# Nanobody designs against an Xcc1710-like protein

The target was an Xcc1710-like domain-containing protein from Burkholderiales.

Target sequence: MKLQSDPHSGANTITGYGDGYVEINQTPYAHAVLLSSDGAIAEWPVKTFEDLEAGHFSQMIDLKPELILIGTGKRQRFPKPELLKSLITAKIGFEIMDSQAACRTYNILVGEGRQVLLALIVEPN

Starting nanobody, numbered sequentially along the chain: QVQLQESGGGSVQAGGSLRLSCVASGSINSITLMDWYRQAPGKQRELVAGIYRSGMIVYGDFVKGRFTISRDNAKNTVYLQMDSLKPEDTAVYYCAATDFSLFPPPETYWGHGTQVTVSS

The predicted pose of the binder on its target:
């Protein structure tokens, strides 16, 4: 008999990160991810910051996140406001930082029991 | 406001061991993460290991079980035990502490660094 897991037990955590990768629950990913602390890990189809389009942000709305962390790759860079319009209109809070800072912030928030959606650009080496 | 003092660096032969210490002082009540970074000449700073107030631990991929991070909360000290050292581990090792009480992005304080040199 399989036990159905509690959605909040075993929260997704980052166990490593560096140039070209993020490790989530000890599994490495070499591509951008959408990571929910209490939900799924999904591919985010963004290779570089320059690939960002409005659709990459509007897809997050149906996840109903309380806070979004956006990791923009090796440097903090701010998407044009037009790209973020759907999040602003939906009044969803977001914070923008470089991807390694986003990993650190994600783990701090998860370690303090907060629910977070991480949209993390992982630039190729 | 937060001061970090590293110690334990030095020179060692390949295959040897070193233990680094980092003592935090000052306004430390809001520190939620302490970690170690390293920087070799001509390279970018890279994560070695980190330990969160929650007890979560991260390691850089190059560590491969050779280094262990730990802490002593009573002494506000974080340790990095480095075993099976290789010449490519030669770098300045920096302690860092993250203060989450400041509004995002959180502030990171840096120590001055301690040199580790591994000779063949």
């Amino acid at each position: 008999m399989k036990l159905q897991s509690d959605p909040h037990s075993g929260a997704n955590t980052i166990t490593g990160y560096g140039d070209g990768y993020v490790e989530i629950n000890q599994t490495p990913y070499a591509h951008a991810v959408l990571l929910s602390s209490d939900g799924a890990i999904a591919e985010w189809p963004v290779k570089t910051f320059e690939d960002l389009e409005a659709g990459h942000f509007s897809q997050m709305i149906d996840l109903k996140p309380e806070l979004i962390l956006i990791g923009t790759g090796k440097r903090q860079r701010f998407p044009k406001p037009e790209l973020l319009k759907s999040l602003i209109t939906a009044k969803i809070g977001f914070e923008i930082m470089d991807s390694q800072a986003a990993c650190r912030t994600y783990n701090i928030l998860v370690g303090e029991g907060r629910q977070v959606l991480l949209a993390l650009i992982v630039e190729p080496n | 406001q937060v001061q970090l003092q590293e110690s334990g660096g030095g020179s060692v032969q390949a295959g040897g061991s070193l233990r680094l210490s980092c003592v935090a002082s000052g306004s430390i009540n809001s520190i939620t993460l302490m970690d170690w970074y390293r920087q070799a000449p001509g390279k970018q700073r890279e994560l070695v290991a980190g330990i969160y107030r929650s007890g979560m631990i991260v390691y850089g991929d190059f560590v491969k079980g050779r280094f262990t991070i730990s802490r002593d909360n009573a002494k506000n000290t974080v340790y990095l035990q480095m075993d099976s050292l290789k010449p490519e581990d030669t770098a300045v090792y920096y302690c860092a502490a993250t203060d989450f009480s400041l509004f995002p992005p959180p502030e990171t304080y840096w120590g001055h660094g301690t040199q580790v040199t591994v000779s063949s």

All structures and binding effects here were predicted by computation, and none was measured.

Design 1. Binder aspartate 35 to histidine came with isoleucine 57 to glutamine. Framework and CDR2 neighbours aside, Asp35 in CDR1 had grazed target Arg104, and Ile57 in CDR2 had grazed target Thr15. Together, the replacements were a large setback for predicted binding. No reliable pose emerged, though removing a negative charge beside an arginine may have hurt.

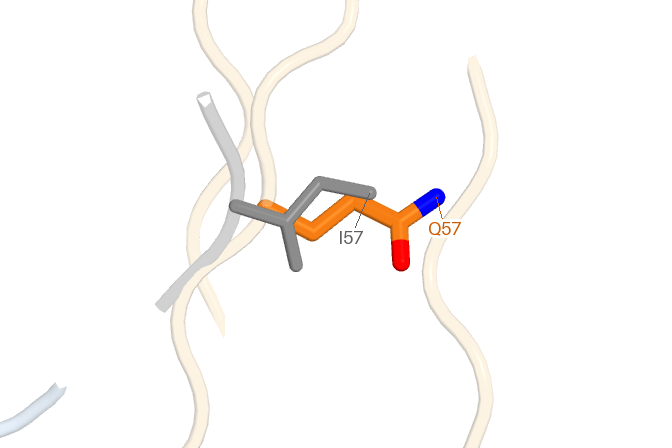
Isoleucine 57 to glutamine, overlaid on the earlier pose with no target residue near enough to draw; close-ups show old side chains gray, new ones orange and target residues blue. These views use one predicted model apiece and draw its polar contacts as dashes; only those that persist from model to model count as bonds in the text.

Design 2. In CDR1, threonine 32 to lysine came with leucine 33 to isoleucine. The old residues had rested against target Ile108 and Arg104, respectively. The target was predicted to find this a tighter partner, and it became the running best. Lys32 kept the Ile108 contact and took over from binder Arg53 in a salt bridge to target Glu112, while Ile33 touched both Arg104 and Ile108. Binder Asp35 and Thr98 replaced Tyr37 as Arg104's polar partners. Better charge pairing and packing plausibly helped, though neither replacement was isolated.

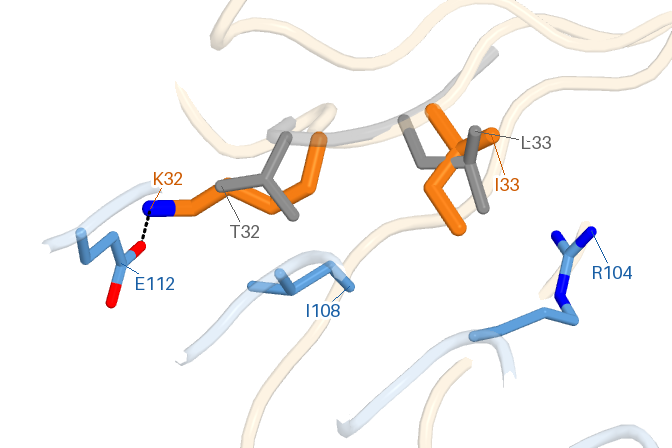
Threonine 32 to lysine and leucine 33 to isoleucine, with target Arg104, Ile108 and Glu112.

Design 3. In CDR2, serine 54 to glutamine accompanied tyrosine 59 to isoleucine. Ser54 had sat against target Gly111, and Tyr59 had formed a backbone-to-backbone hydrogen bond with target Thr15. Compared with the running best, this binder was predicted to grip far less firmly. It could not be placed reliably; perhaps glutamine was too bulky for the close approach to glycine.

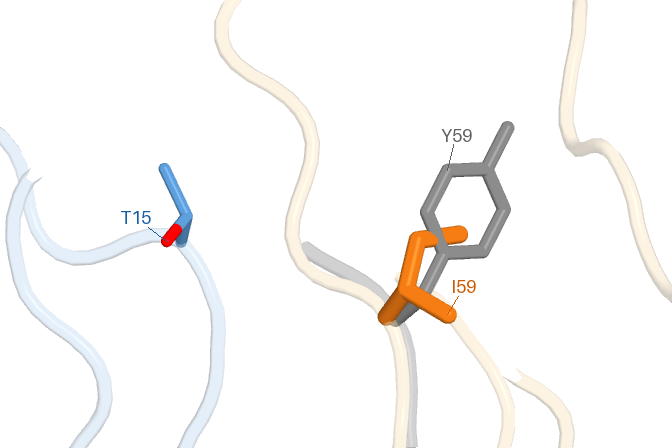
Tyrosine 59 to isoleucine, with target Thr15.

Design 4. Isoleucine 33 to leucine was paired with phenylalanine 100 to tyrosine in CDR3. Ile33 had touched target Arg104 and Ile108, and Phe100 had lain against target Thr105, Ile108 and Leu109. The pair was a large improvement for predicted binding and became the running best. Tyr100 preserved the ring's packing and added a hydrogen bond to target Glu95, a plausible benefit of its hydroxyl. However, Leu33 also lost Ile108, and binder Tyr37 bonded to target Tyr17 and Arg104 as Asp35 and Thr98 let go, so the credit could not be divided.

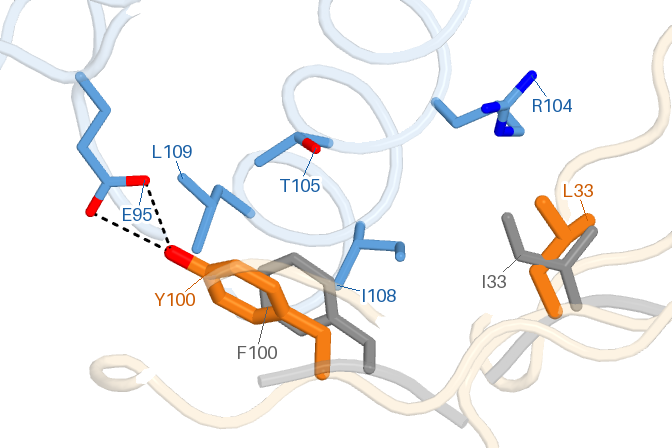
Phenylalanine 100 to tyrosine and isoleucine 33 to leucine, with target Glu95, Arg104, Thr105, Ile108 and Leu109.

Design 5. Leucine 33 to isoleucine joined two CDR3 replacements, aspartate 99 to asparagine and leucine 102 to arginine. Leu33 had touched target Arg104, Asp99 had no steady partner, and Leu102 had brushed target Glu95 and Arg114. The target was predicted to find this a much looser partner. The pose shifted, and neither new CDR3 residue engaged. Ile33 regained Ile108, but binder Tyr37 and Leu47 lost target Tyr17, which may have outweighed that gain.

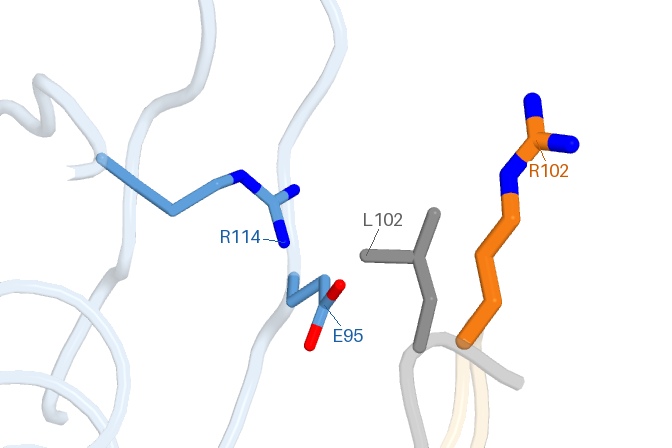
Leucine 102 to arginine, with target Glu95 and Arg114.

Design 6. Leucine 102 to arginine came with phenylalanine 103 to arginine. Leu102 had skimmed target Glu95 and Arg114, while Phe103 had no lasting target contact. The modelled grip was far weaker than the running best's. Arg102 only grazed Arg114, Arg103 found no partner, and hydrogen bonds to target Tyr17 and Thr15 disappeared. These distant losses suggested that the altered loop disturbed the binder's seating.

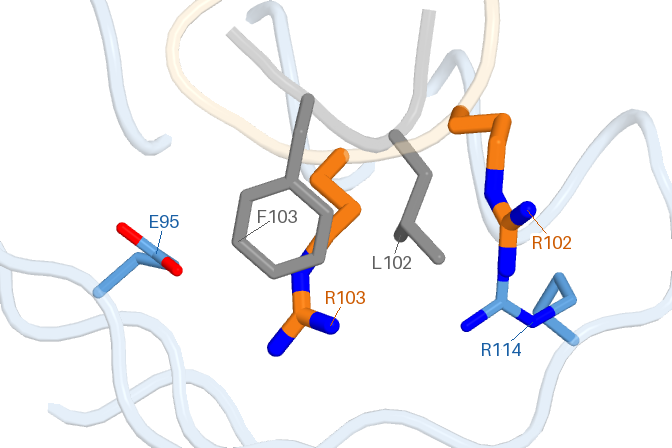
Leucine 102 to arginine and phenylalanine 103 to arginine, with target Glu95 and Arg114.

Design 7. Leucine 33 to isoleucine accompanied proline 106 to serine in CDR3. Leu33 had rested on target Arg104, and Pro106 had lightly touched target Thr105. These replacements were a setback for predicted binding. Ile33 added Ile108, but Ser106 made no steady contact, and the hydrogen bonds to target Tyr17 and Glu95 went. Those losses may have contributed.

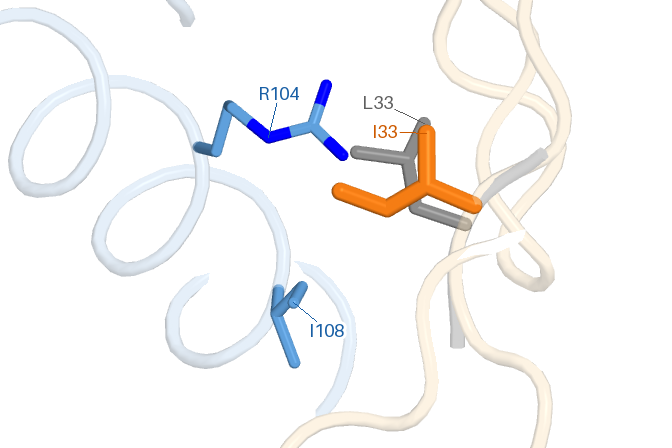
Leucine 33 to isoleucine, with target Arg104 and Ile108.

Design 8. Leucine 33 to isoleucine and leucine 102 to arginine were combined with proline 104 to arginine in CDR3. Leu33 had contacted target Arg104, Leu102 had brushed target Glu95 and Arg114, and binder Pro104 had no steady partner. The target was predicted to find this a far looser partner. With no dependable pose, contacts offered no explanation.

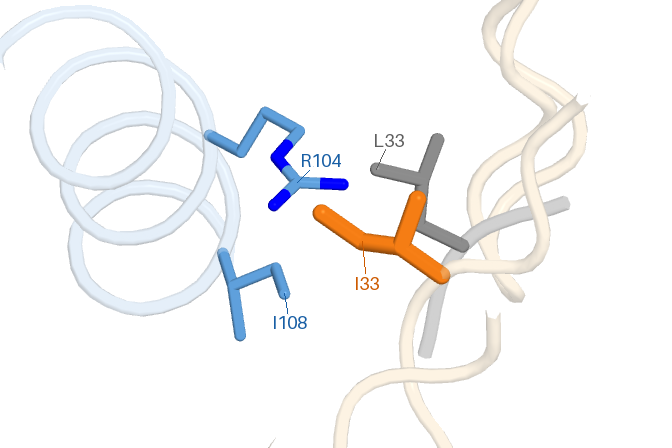
Leucine 33 to isoleucine, with target Arg104 and Ile108.

Design 9. Leucine 33 to isoleucine and leucine 102 to arginine were tried as a pair, again changing the residues beside target Arg104 and near target Glu95 and Arg114. This binder was predicted to grip much less firmly than the running best. Arg102 found no partner, and binder Tyr100 traded target Glu95 and Leu109 for a hydrogen bond to Thr105. The pair apparently sufficed to unsettle this interface without the third replacement in design 5 or 8.

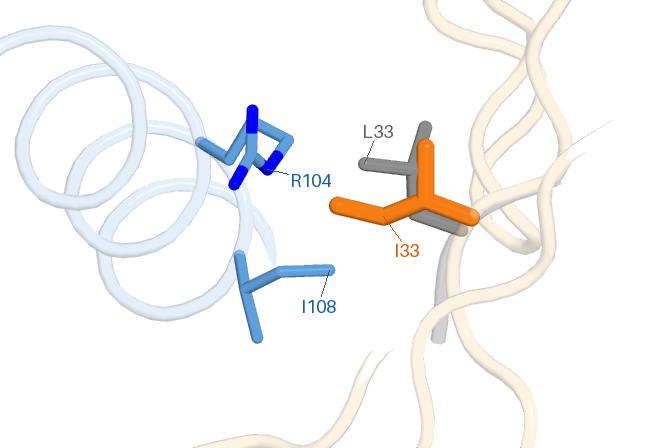
Leucine 33 to isoleucine, with target Arg104 and Ile108.

Design 10. Asparagine 29 to serine in CDR1 came with leucine 33 to isoleucine and, in CDR2, methionine 56 to isoleucine. Asn29 had no steady contact, Leu33 had touched target Arg104, and Met56 had spanned target His8, Thr13, Asn107 and Val110. The combination improved predicted binding and became the running best. Ser29 stayed free, Ile33 added Ile108, and Ile56 kept only Thr13 and Asn107. Binder Asp35 and Thr98 regained Arg104, while Tyr37's hydrogen bonds and Tyr100's bond to Glu95 were lost. Similar exchanges had accompanied design 7's setback, so contacts did not explain the gain.

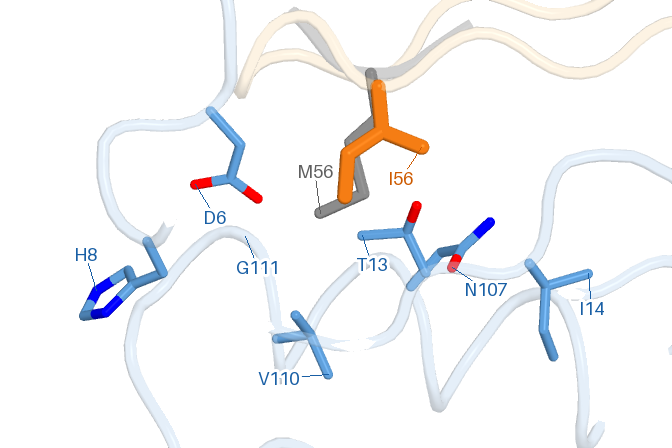
Methionine 56 to isoleucine, with target residues including His8, Thr13, Asn107 and Val110.

Design 11. Aspartate 99 to asparagine was paired with leucine 102 to arginine. Neither old residue now touched the target steadily. The target was predicted to find this an essentially unchanged partner, and design 10 stayed. Neither new residue engaged. The contrast with design 5 suggested that their effect depended on the rest of the binder.

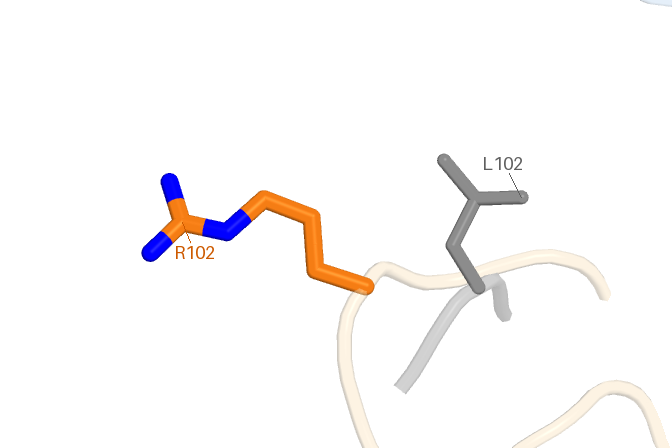
Leucine 102 to arginine, with no target residue near enough to draw.

Design 12. Leucine 102 to arginine, proline 104 to arginine and proline 106 to serine changed CDR3 positions that lacked steady contacts. This binder was predicted to grip about as firmly as the running best, which was retained. Only Arg102 engaged, forming a salt bridge with target Glu95 while lying near positively charged target Arg114. Attraction and repulsion may have cancelled.

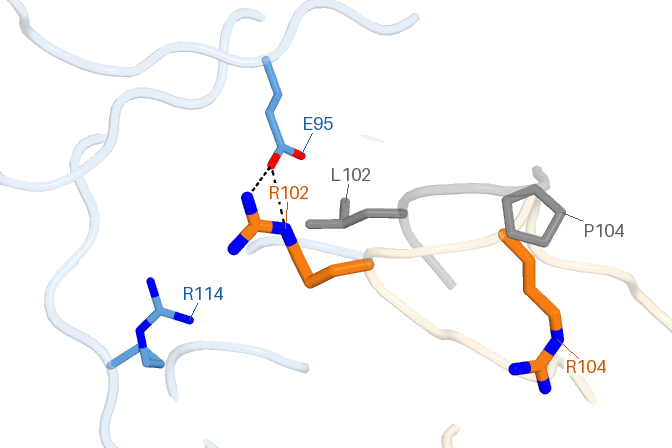
Leucine 102 to arginine and proline 104 to arginine, with target Glu95 and Arg114.

Design 13. Isoleucine 33 to phenylalanine accompanied tyrosine 52 to phenylalanine in CDR2. Both old residues had pressed against target Arg104 and Ile108, and Tyr52 also against Asn107. The replacements were a large setback for predicted binding, leaving no trustworthy pose. A ring at 33 may have crowded the target helix, or Tyr52's hydroxyl may have mattered.

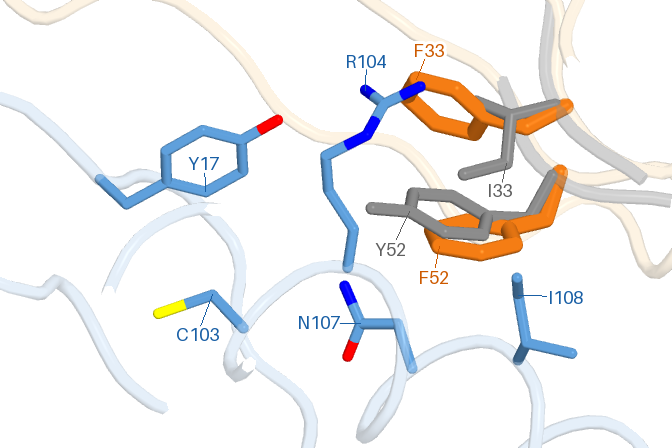
Tyrosine 52 to phenylalanine and isoleucine 33 to phenylalanine, overlaid on the earlier pose, with target residues including Arg104, Asn107 and Ile108.

Design 14. Serine 54 to asparagine came with tyrosine 59 to tryptophan. Ser54 had nestled against target Gly111, and Tyr59's backbone had bonded to target Thr15. The target was predicted to find this a much looser partner. Asn54 merely brushed Asn107 and Gly111, and Trp59 lost the backbone bond, only skimming Thr15 through Tyr17. Larger side chains probably spoiled the close fit, despite new polar contacts to target Tyr21 and Glu23.

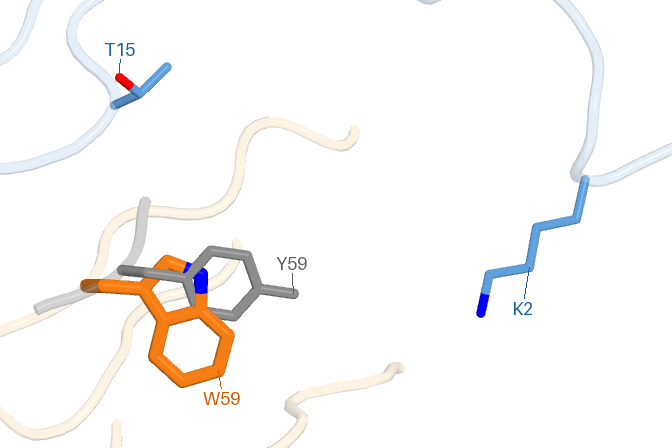
Tyrosine 59 to tryptophan, with target Lys2 and Thr15.

Design 15. Leucine 102 to arginine, phenylalanine 103 to arginine and proline 104 to arginine replaced a CDR3 stretch with no steady target contact. The predicted grip was far weaker than the running best's, and no reliable pose was found. Design 12 had tolerated the outer arginines, so suspicion fell on losing Phe103, which might support the loop, although that design also carried Ser106.

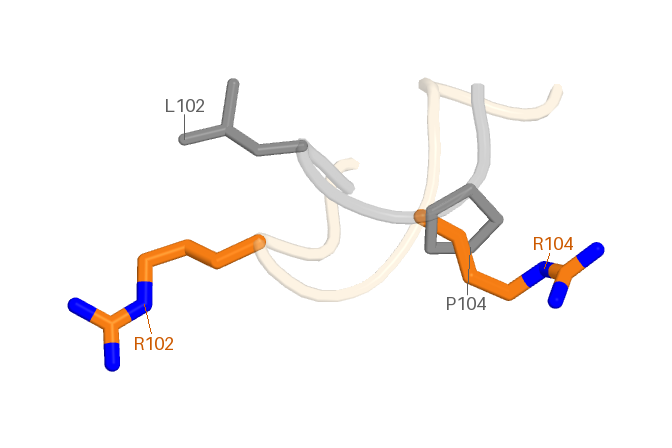
Leucine 102 to arginine and proline 104 to arginine, with no target residue near enough to draw.

Design 16. In CDR2, isoleucine 51 to tryptophan accompanied valine 58 to leucine. Ile51 had no lasting target contact, while Val58 had lain against target Thr15. The pair was a large setback for predicted binding, with no dependable placement. The added bulk may have distorted CDR2 or crowded the target strand.

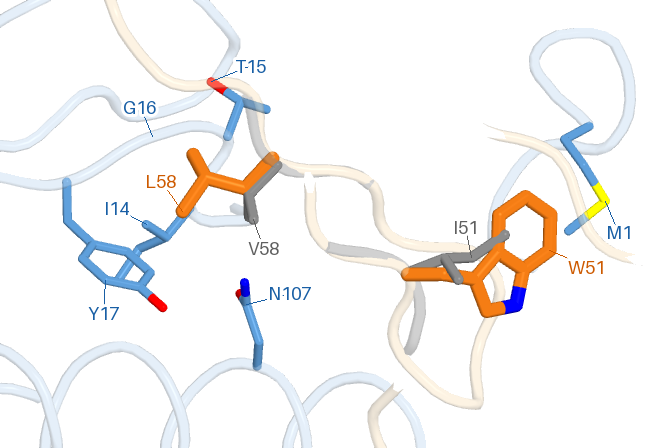
Valine 58 to leucine and isoleucine 51 to tryptophan, overlaid on the earlier pose, with target residues including Thr15, Gly16 and Tyr17.

Design 17. Tyrosine 59 to lysine was paired with tyrosine 100 to arginine. Tyr59 had made the backbone bond to target Thr15, and Tyr100 had covered target Thr105 and Ile108. The target was predicted to find this a looser partner. Lys59 preserved the bond, but Arg100 only grazed Ile108, making lost aromatic packing the likelier cause.

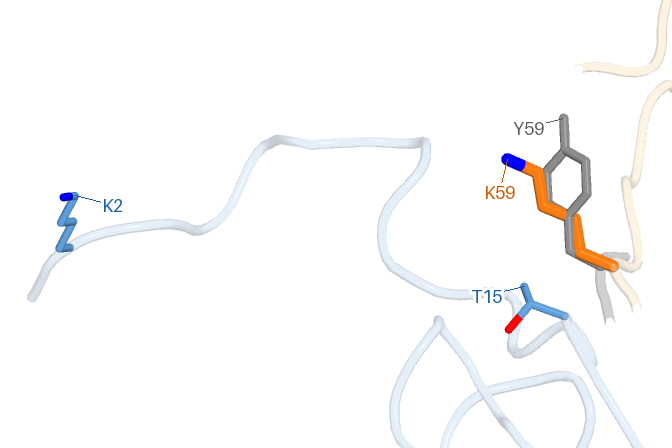
Tyrosine 59 to lysine, with target Lys2 and Thr15.

Design 10 was the overall best, with a confidently modelled interface and far better predicted binding than the start. It carried asparagine 29 to serine, threonine 32 to lysine, leucine 33 to isoleucine, methionine 56 to isoleucine and phenylalanine 100 to tyrosine.

Final sequence: QVQLQESGGGSVQAGGSLRLSCVASGSISSIKIMDWYRQAPGKQRELVAGIYRSGIIVYGDFVKGRFTISRDNAKNTVYLQMDSLKPEDTAVYYCAATDYSLFPPPETYWGHGTQVTVSS

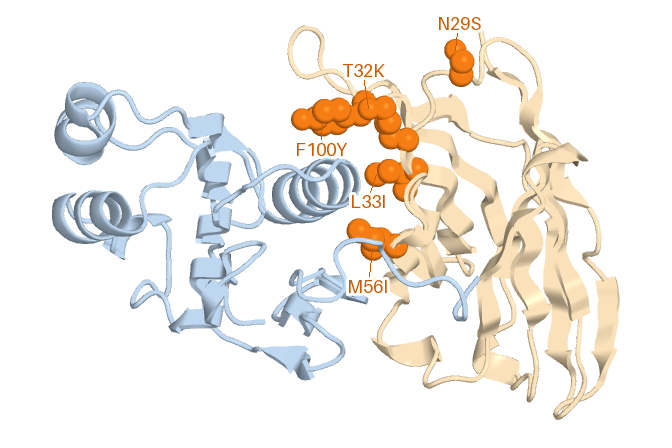
The whole final complex, with the target pale blue, the binder pale orange and side chains differing from the start as orange spheres.

The predictions favored a binder that covered the target helix around Arg104 and Ile108, using aromatic rings at 52 and 100 and leucine or isoleucine at 33, depending on context. Binder Lys32 complemented target Glu112, Asp35 and Thr98 met target Arg104, and a small Ser54 fitted against target Gly111. Alongside, the favored arrangement set hydrophobic Ile56, Val58 and Leu47 against target Thr13, Thr15 and Tyr17, with backbone hydrogen bonds from binder 59 to Thr15 and 61 to Tyr21.

Although replacements were always tested in combination, the predictions argued against extra bulk at binder positions 33, 51, 54 and 58, against losing Asp35, and against arginine at 100 or 103. Arginine at 102 was at best neutral, even when it formed a salt bridge.